The target was Ragulator complex protein LAMTOR5.

Target sequence: MEATLEQHLEDTMKNPSIVGVLCTDSQGLNLGCRGTLSDEHAGVISVLAQQAARLTSDPTDIPVVCLESDNGNIMIQKHDGITVAVHKMAS

Starting minibinder sequence: SRRSKRELAALIAAIVEAVEEAEEGGEEGRRRRLLRASVLLVAMLGLFSGPLRIRVTYRFNGRLVVSTVRLSARERREVRREFEAIEARLRQ

All structures were computational predictions, and all outcomes were calculated from their interfaces rather than measured.

## Mutant 1: p.Glu20Leu and p.Leu34Ile

Binder Glu20, in helix 1, formed a salt bridge with target Arg54, while Leu34, in helix 2, lay against target Gln51. The double mutant scored above the starting design and became the incumbent. Ile34 reached target Gln51, Arg54 and Leu55; Leu20 made little contact, but binder Glu17 took over the salt bridge. Broader packing with preserved charge pairing may explain the gain, although neither mutation was tested alone.

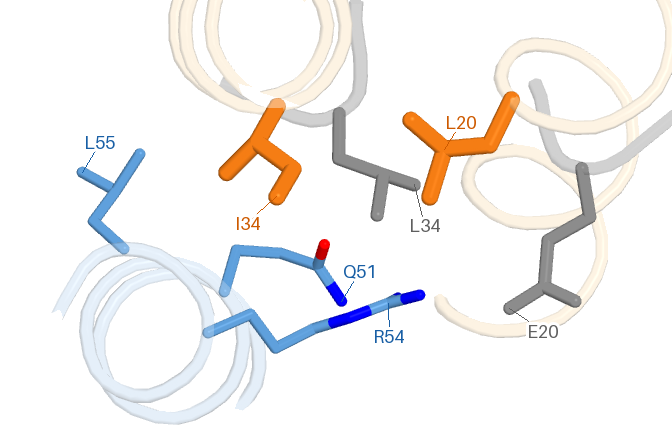
Mutations p.Leu34Ile and p.Glu20Leu, with old side chains gray, new ones orange, and target Gln51, Arg54 and Leu55 blue. Dashes in these pictures mark polar contacts in a single prediction; the text follows the consensus of the predictions, so the two can differ.

## Mutant 2: p.Arg31Pro and p.Phe60Ala

Binder Arg31, in helix 2, touched target Leu55, and Phe60, in strand 1, touched target Ser57. Replacing both scored below the incumbent. Pro31 and Ala60 only grazed the target, so lost packing, perhaps compounded by proline straining the helix, was the likely cost.

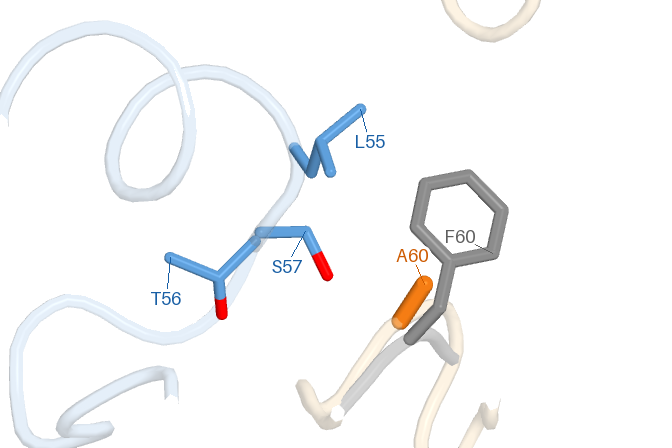
Mutation p.Phe60Ala beside target Leu55, Thr56 and Ser57.

## Mutant 3: p.Ile12Ala

In helix 1, binder Ile12 rested on target Val44 and Val47. The alanine mutant scored about level with the incumbent and was not retained. Ala12 still met target Val47, which apparently sufficed in this background.

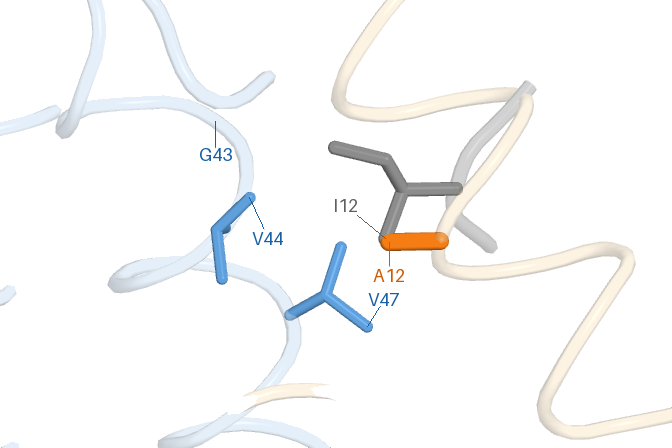
Mutation p.Ile12Ala with target Gly43, Val44 and Val47.

## Mutant 4: p.Leu45Ser

Binder Leu45, in helix 2, packed against target His41 and Val44. With serine there, the design scored below the incumbent. Ser45 made no stable contact, and binder Leu41 lost target Val44, suggesting that a small polar group could not cover this largely nonpolar patch.

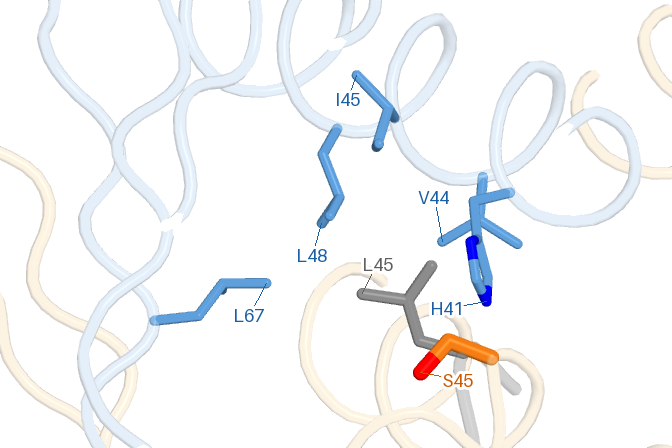
Mutation p.Leu45Ser among target His41, Val44, Ile45, Leu48 and Leu67.

## Mutant 5: p.Ser38Ile

Binder Ser38, in helix 2, only brushed target Leu48 and Gln51. Isoleucine scored above the incumbent and was carried forward. It packed against target Leu48, Gln51 and Ala52, probably burying helical surface that serine had been too small and polar to cover.

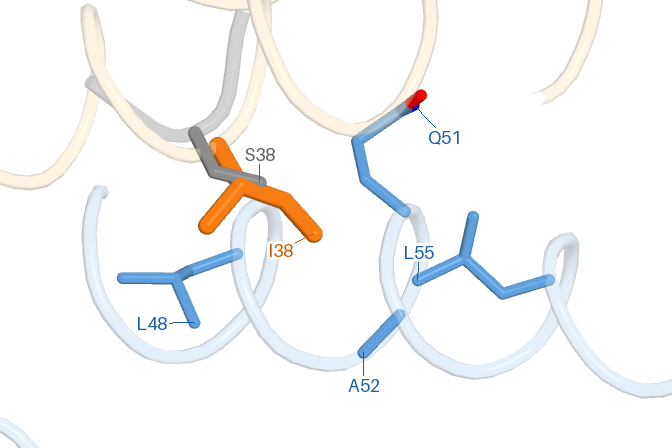
Mutation p.Ser38Ile facing target Leu48, Gln51, Ala52 and Leu55.

## Mutant 6: p.Ile38His and p.Leu45Tyr

Binder Ile38 contacted target Leu48, Gln51 and Ala52, and binder Leu45 contacted target His41, Val44 and Ile45. The pair of aromatic replacements scored below the incumbent. His38 kept its partners, added target Val65 and hydrogen-bonded to the backbone of target Leu48, whereas Tyr45 retained only target Val44. These more polar rings may have fitted less well than aliphatic chains, but their effects could not be separated.

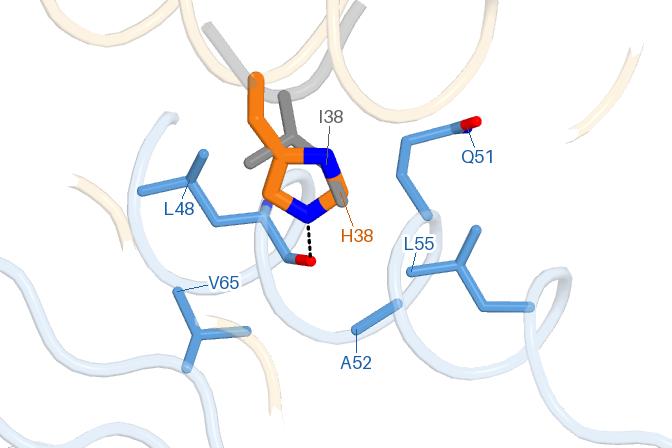
Mutation p.Ile38His with target Leu48, Gln51, Ala52, Leu55 and Val65.

## Mutant 7: p.Thr57Trp and p.Phe60Gln

In strand 1, binder Thr57 shared a backbone hydrogen bond with target Val64, and Phe60 touched target Ser57. This mutant scored on a par with the incumbent, which stayed. Trp57 kept the bond and added packing on target Val64, while Gln60 disengaged; the changes may have cancelled, or each mattered little.

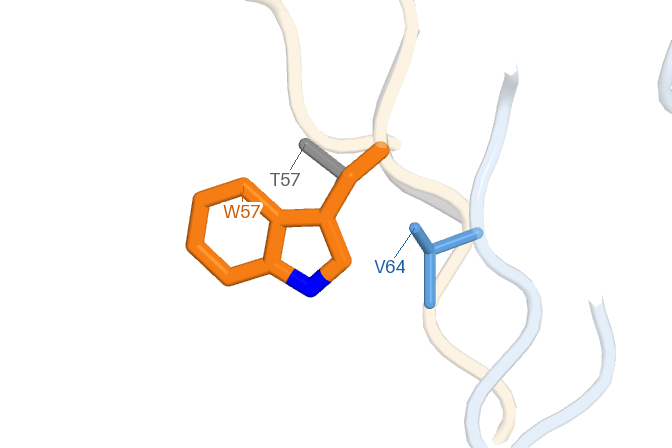
Mutation p.Thr57Trp beside target Val64.

## Mutant 8: p.Arg59Tyr

The backbone of binder Arg59, in strand 1, hydrogen-bonded to target Thr56, Ser57 and Asp61, and the residue also leaned on Asp61. Tyrosine scored much the same and was not adopted. Every contact persisted, consistent with a position acting mainly through its backbone.

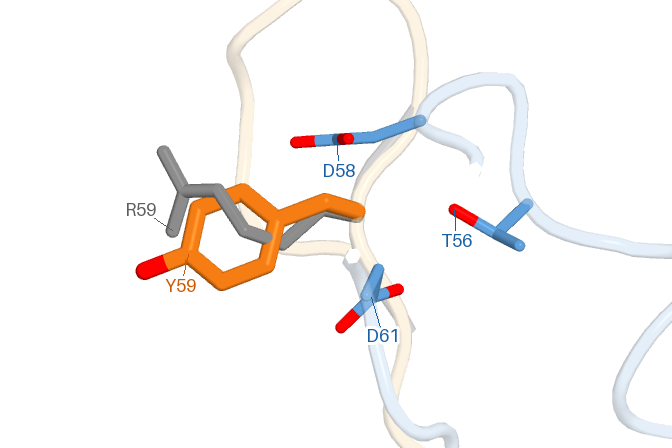
Mutation p.Arg59Tyr near target Thr56, Asp58 and Asp61.

## Mutant 9: p.Arg55Phe

Binder Arg55, in strand 1, paired with the backbone of target Cys66 and formed a salt bridge with target Glu68. Scoring roughly level, the phenylalanine mutant did not displace the incumbent. The backbone bond survived, and ring packing against Glu68 may have offset the lost charge pair.

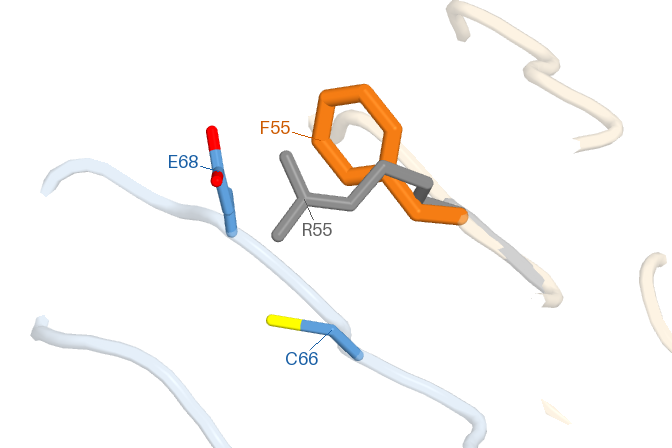
Mutation p.Arg55Phe opposite target Cys66 and Glu68.

## Mutant 10: p.Leu52His and p.Arg55Pro

On the same strand, binder Leu52 touched target Ser69, while Arg55 engaged target Cys66 and Glu68. The mutant scored far below the incumbent. It could not be placed reliably on the target, leaving its contacts unknown. Proline lacks an amide hydrogen and plausibly disrupted strand pairing, although His52 may also have contributed.

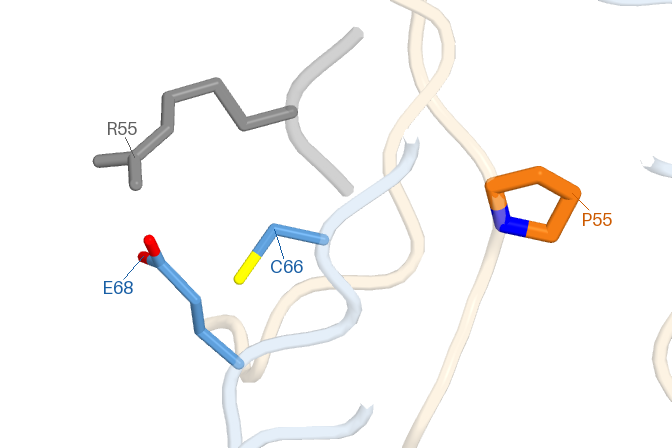
Mutation p.Arg55Pro, superimposed on the earlier design's pose, with target Cys66 and Glu68.

## Mutant 11: p.Asn61His

Binder Asn61, in a loop, hydrogen-bonded through its backbone to target Ser57. Histidine scored about even with the incumbent and was set aside. The bond remained, presumably because it required no particular side chain.

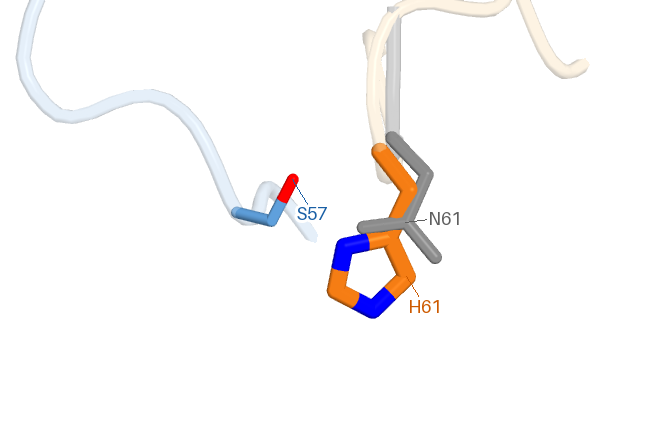
Mutation p.Asn61His next to target Ser57.

## Mutant 12: p.Lys5Arg

In helix 1, binder Lys5 lay against target Asp39 and formed a salt bridge with it. Arginine scored comparably, and lysine was kept. Arg5 preserved the bridge, suggesting that either positive side chain could serve.

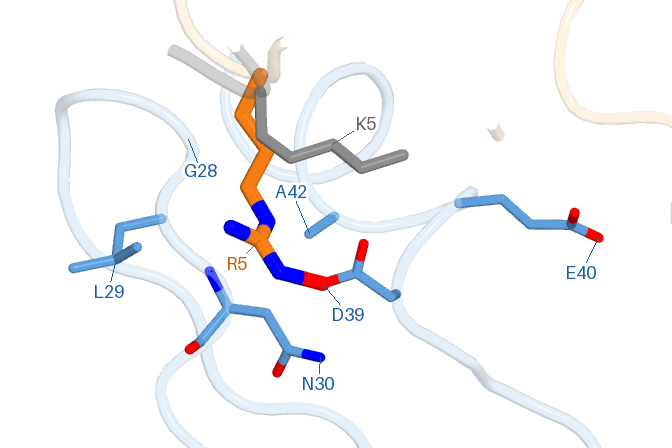
Mutation p.Lys5Arg with target Asp39, Glu40 and nearby residues.

## Mutant 13: p.Leu8Gln and p.Leu20Glu

Neither Leu8 nor Leu20, both in binder helix 1, contacted the target consistently. Together, their replacements scored far above the incumbent, and both were carried forward. Gln8 hydrogen-bonded to the backbone of target Glu40 and touched target Val44, while the restored Glu20 regained its salt bridge with target Arg54. Both sites thus seemed suited to polar partners, though their shares of the gain were unresolved.

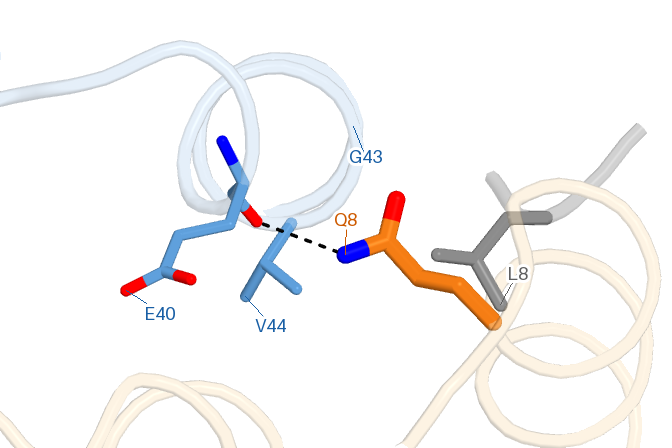
Mutation p.Leu8Gln facing target Glu40, Gly43 and Val44.

## Mutant 14: p.Ile12Trp and p.Arg59Ser

Binder Ile12 now covered target Gly43, Val44 and Val47, and Arg59 still bonded to target Thr56, Ser57 and Asp61. This combination scored far below the new incumbent. Ser59 preserved its contacts, but Trp12 met only target Val44, and binder Gln8 lost its hydrogen bond. Crowding by the bulky indole was plausible, although tryptophan was not tested alone.

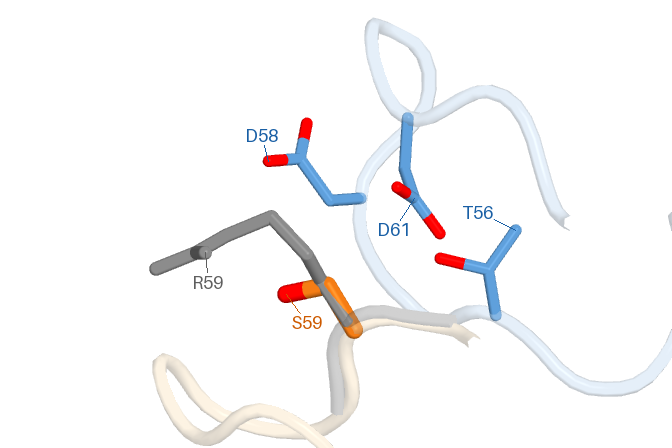
Mutation p.Arg59Ser near target Thr56, Asp58 and Asp61.

## Mutant 15: p.Arg53Lys

Binder Arg53, in strand 1, engaged target Glu68 through backbone pairing, packing and a salt bridge. The lysine mutant scored essentially level and was not kept. Lys53 reproduced these interactions, probably because it too offered a long, positively charged chain.

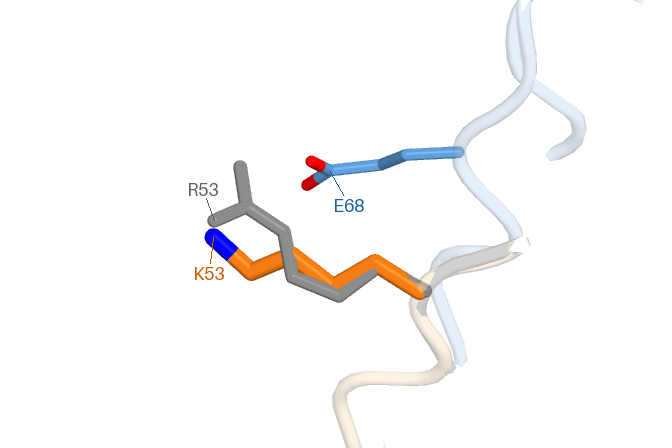
Mutation p.Arg53Lys opposite target Glu68.

## Mutant 16: p.Lys5Gln and p.Ile54Arg

Binder Lys5 bonded to both the backbone and carboxylate of target Asp39, while Ile54, in strand 1, rested on target Leu67. Mutating both gave a design that scored far below the incumbent. Gln5 hydrogen-bonded to Asp39 without a salt bridge, and binder Arg54 merely grazed target Glu68. The binder shifted and lost its backbone bond to target Cys66. Charge at a hydrophobic site may have unsettled the strand, with the lost bridge possibly adding to the cost.

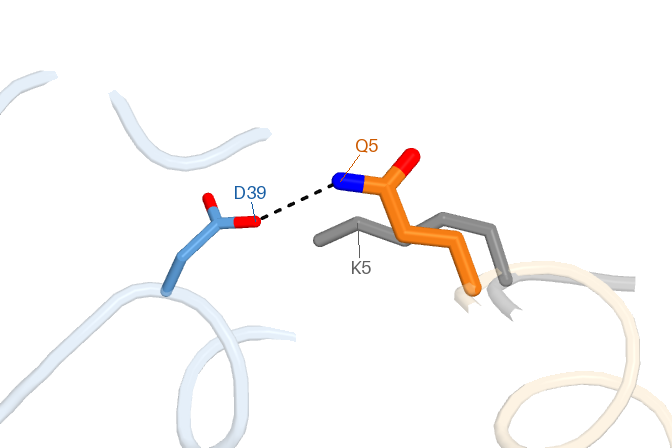
Mutation p.Lys5Gln beside target Asp39.

## Mutant 17: p.Ile12Leu and p.Met44Leu

Binder Ile12 lay across target Gly43, Val44 and Val47, and binder Met44, in helix 2, also touched target Val44. The double leucine mutant scored far below the incumbent. Both leucines kept the same partners, and only the contact between binder Val42 and target Leu48 disappeared, so the contacts did not readily explain so large a drop.

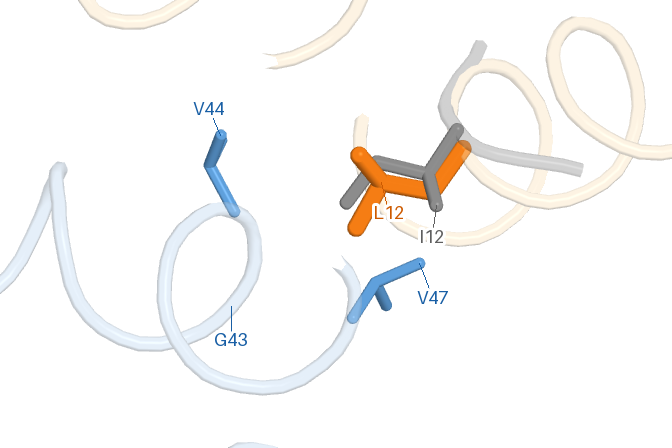
Mutation p.Ile12Leu with target Gly43, Val44 and Val47.

## Preferences of the LAMTOR5 surface

Mutant 13 was the best design overall. It carried p.Leu8Gln, p.Leu34Ile and p.Ser38Ile, had a confidently predicted interface, and scored far above the start.

Final sequence: SRRSKREQAALIAAIVEAVEEAEEGGEEGRRRRILRAIVLLVAMLGLFSGPLRIRVTYRFNGRLVVSTVRLSARERREVRREFEAIEARLRQ

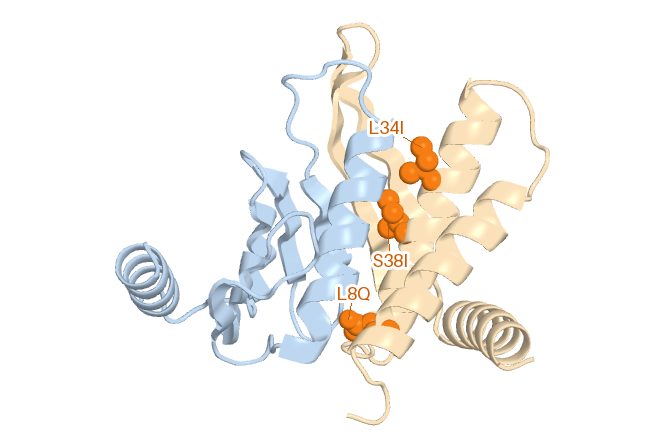
The final complex, with the target pale blue, the binder pale orange, and side chains differing from the start as orange spheres.

The predictions favored aliphatic side chains at binder positions 34, 38 and 45, against the target helix running from His41 to Leu55, with single mutations supporting Ile38 and Leu45. Around this core, they favored Gln8 and Glu20 together, and accepted either lysine or arginine at binder positions 5 and 53, facing target Asp39 and Glu68. Binder strand 1 paired with target Val64 to Glu68 and placed Ile54 on target Leu67, while binder positions 55, 57, 59 and 61 tolerated replacements that preserved their backbone bonds.

The predictions disfavored a small polar residue at binder position 45. On the less certain evidence of paired mutations, they also argued against proline in the contacting helix or strand, charge at binder position 54, polar rings at 38 and 45, and tryptophan or leucine in place of Ile12.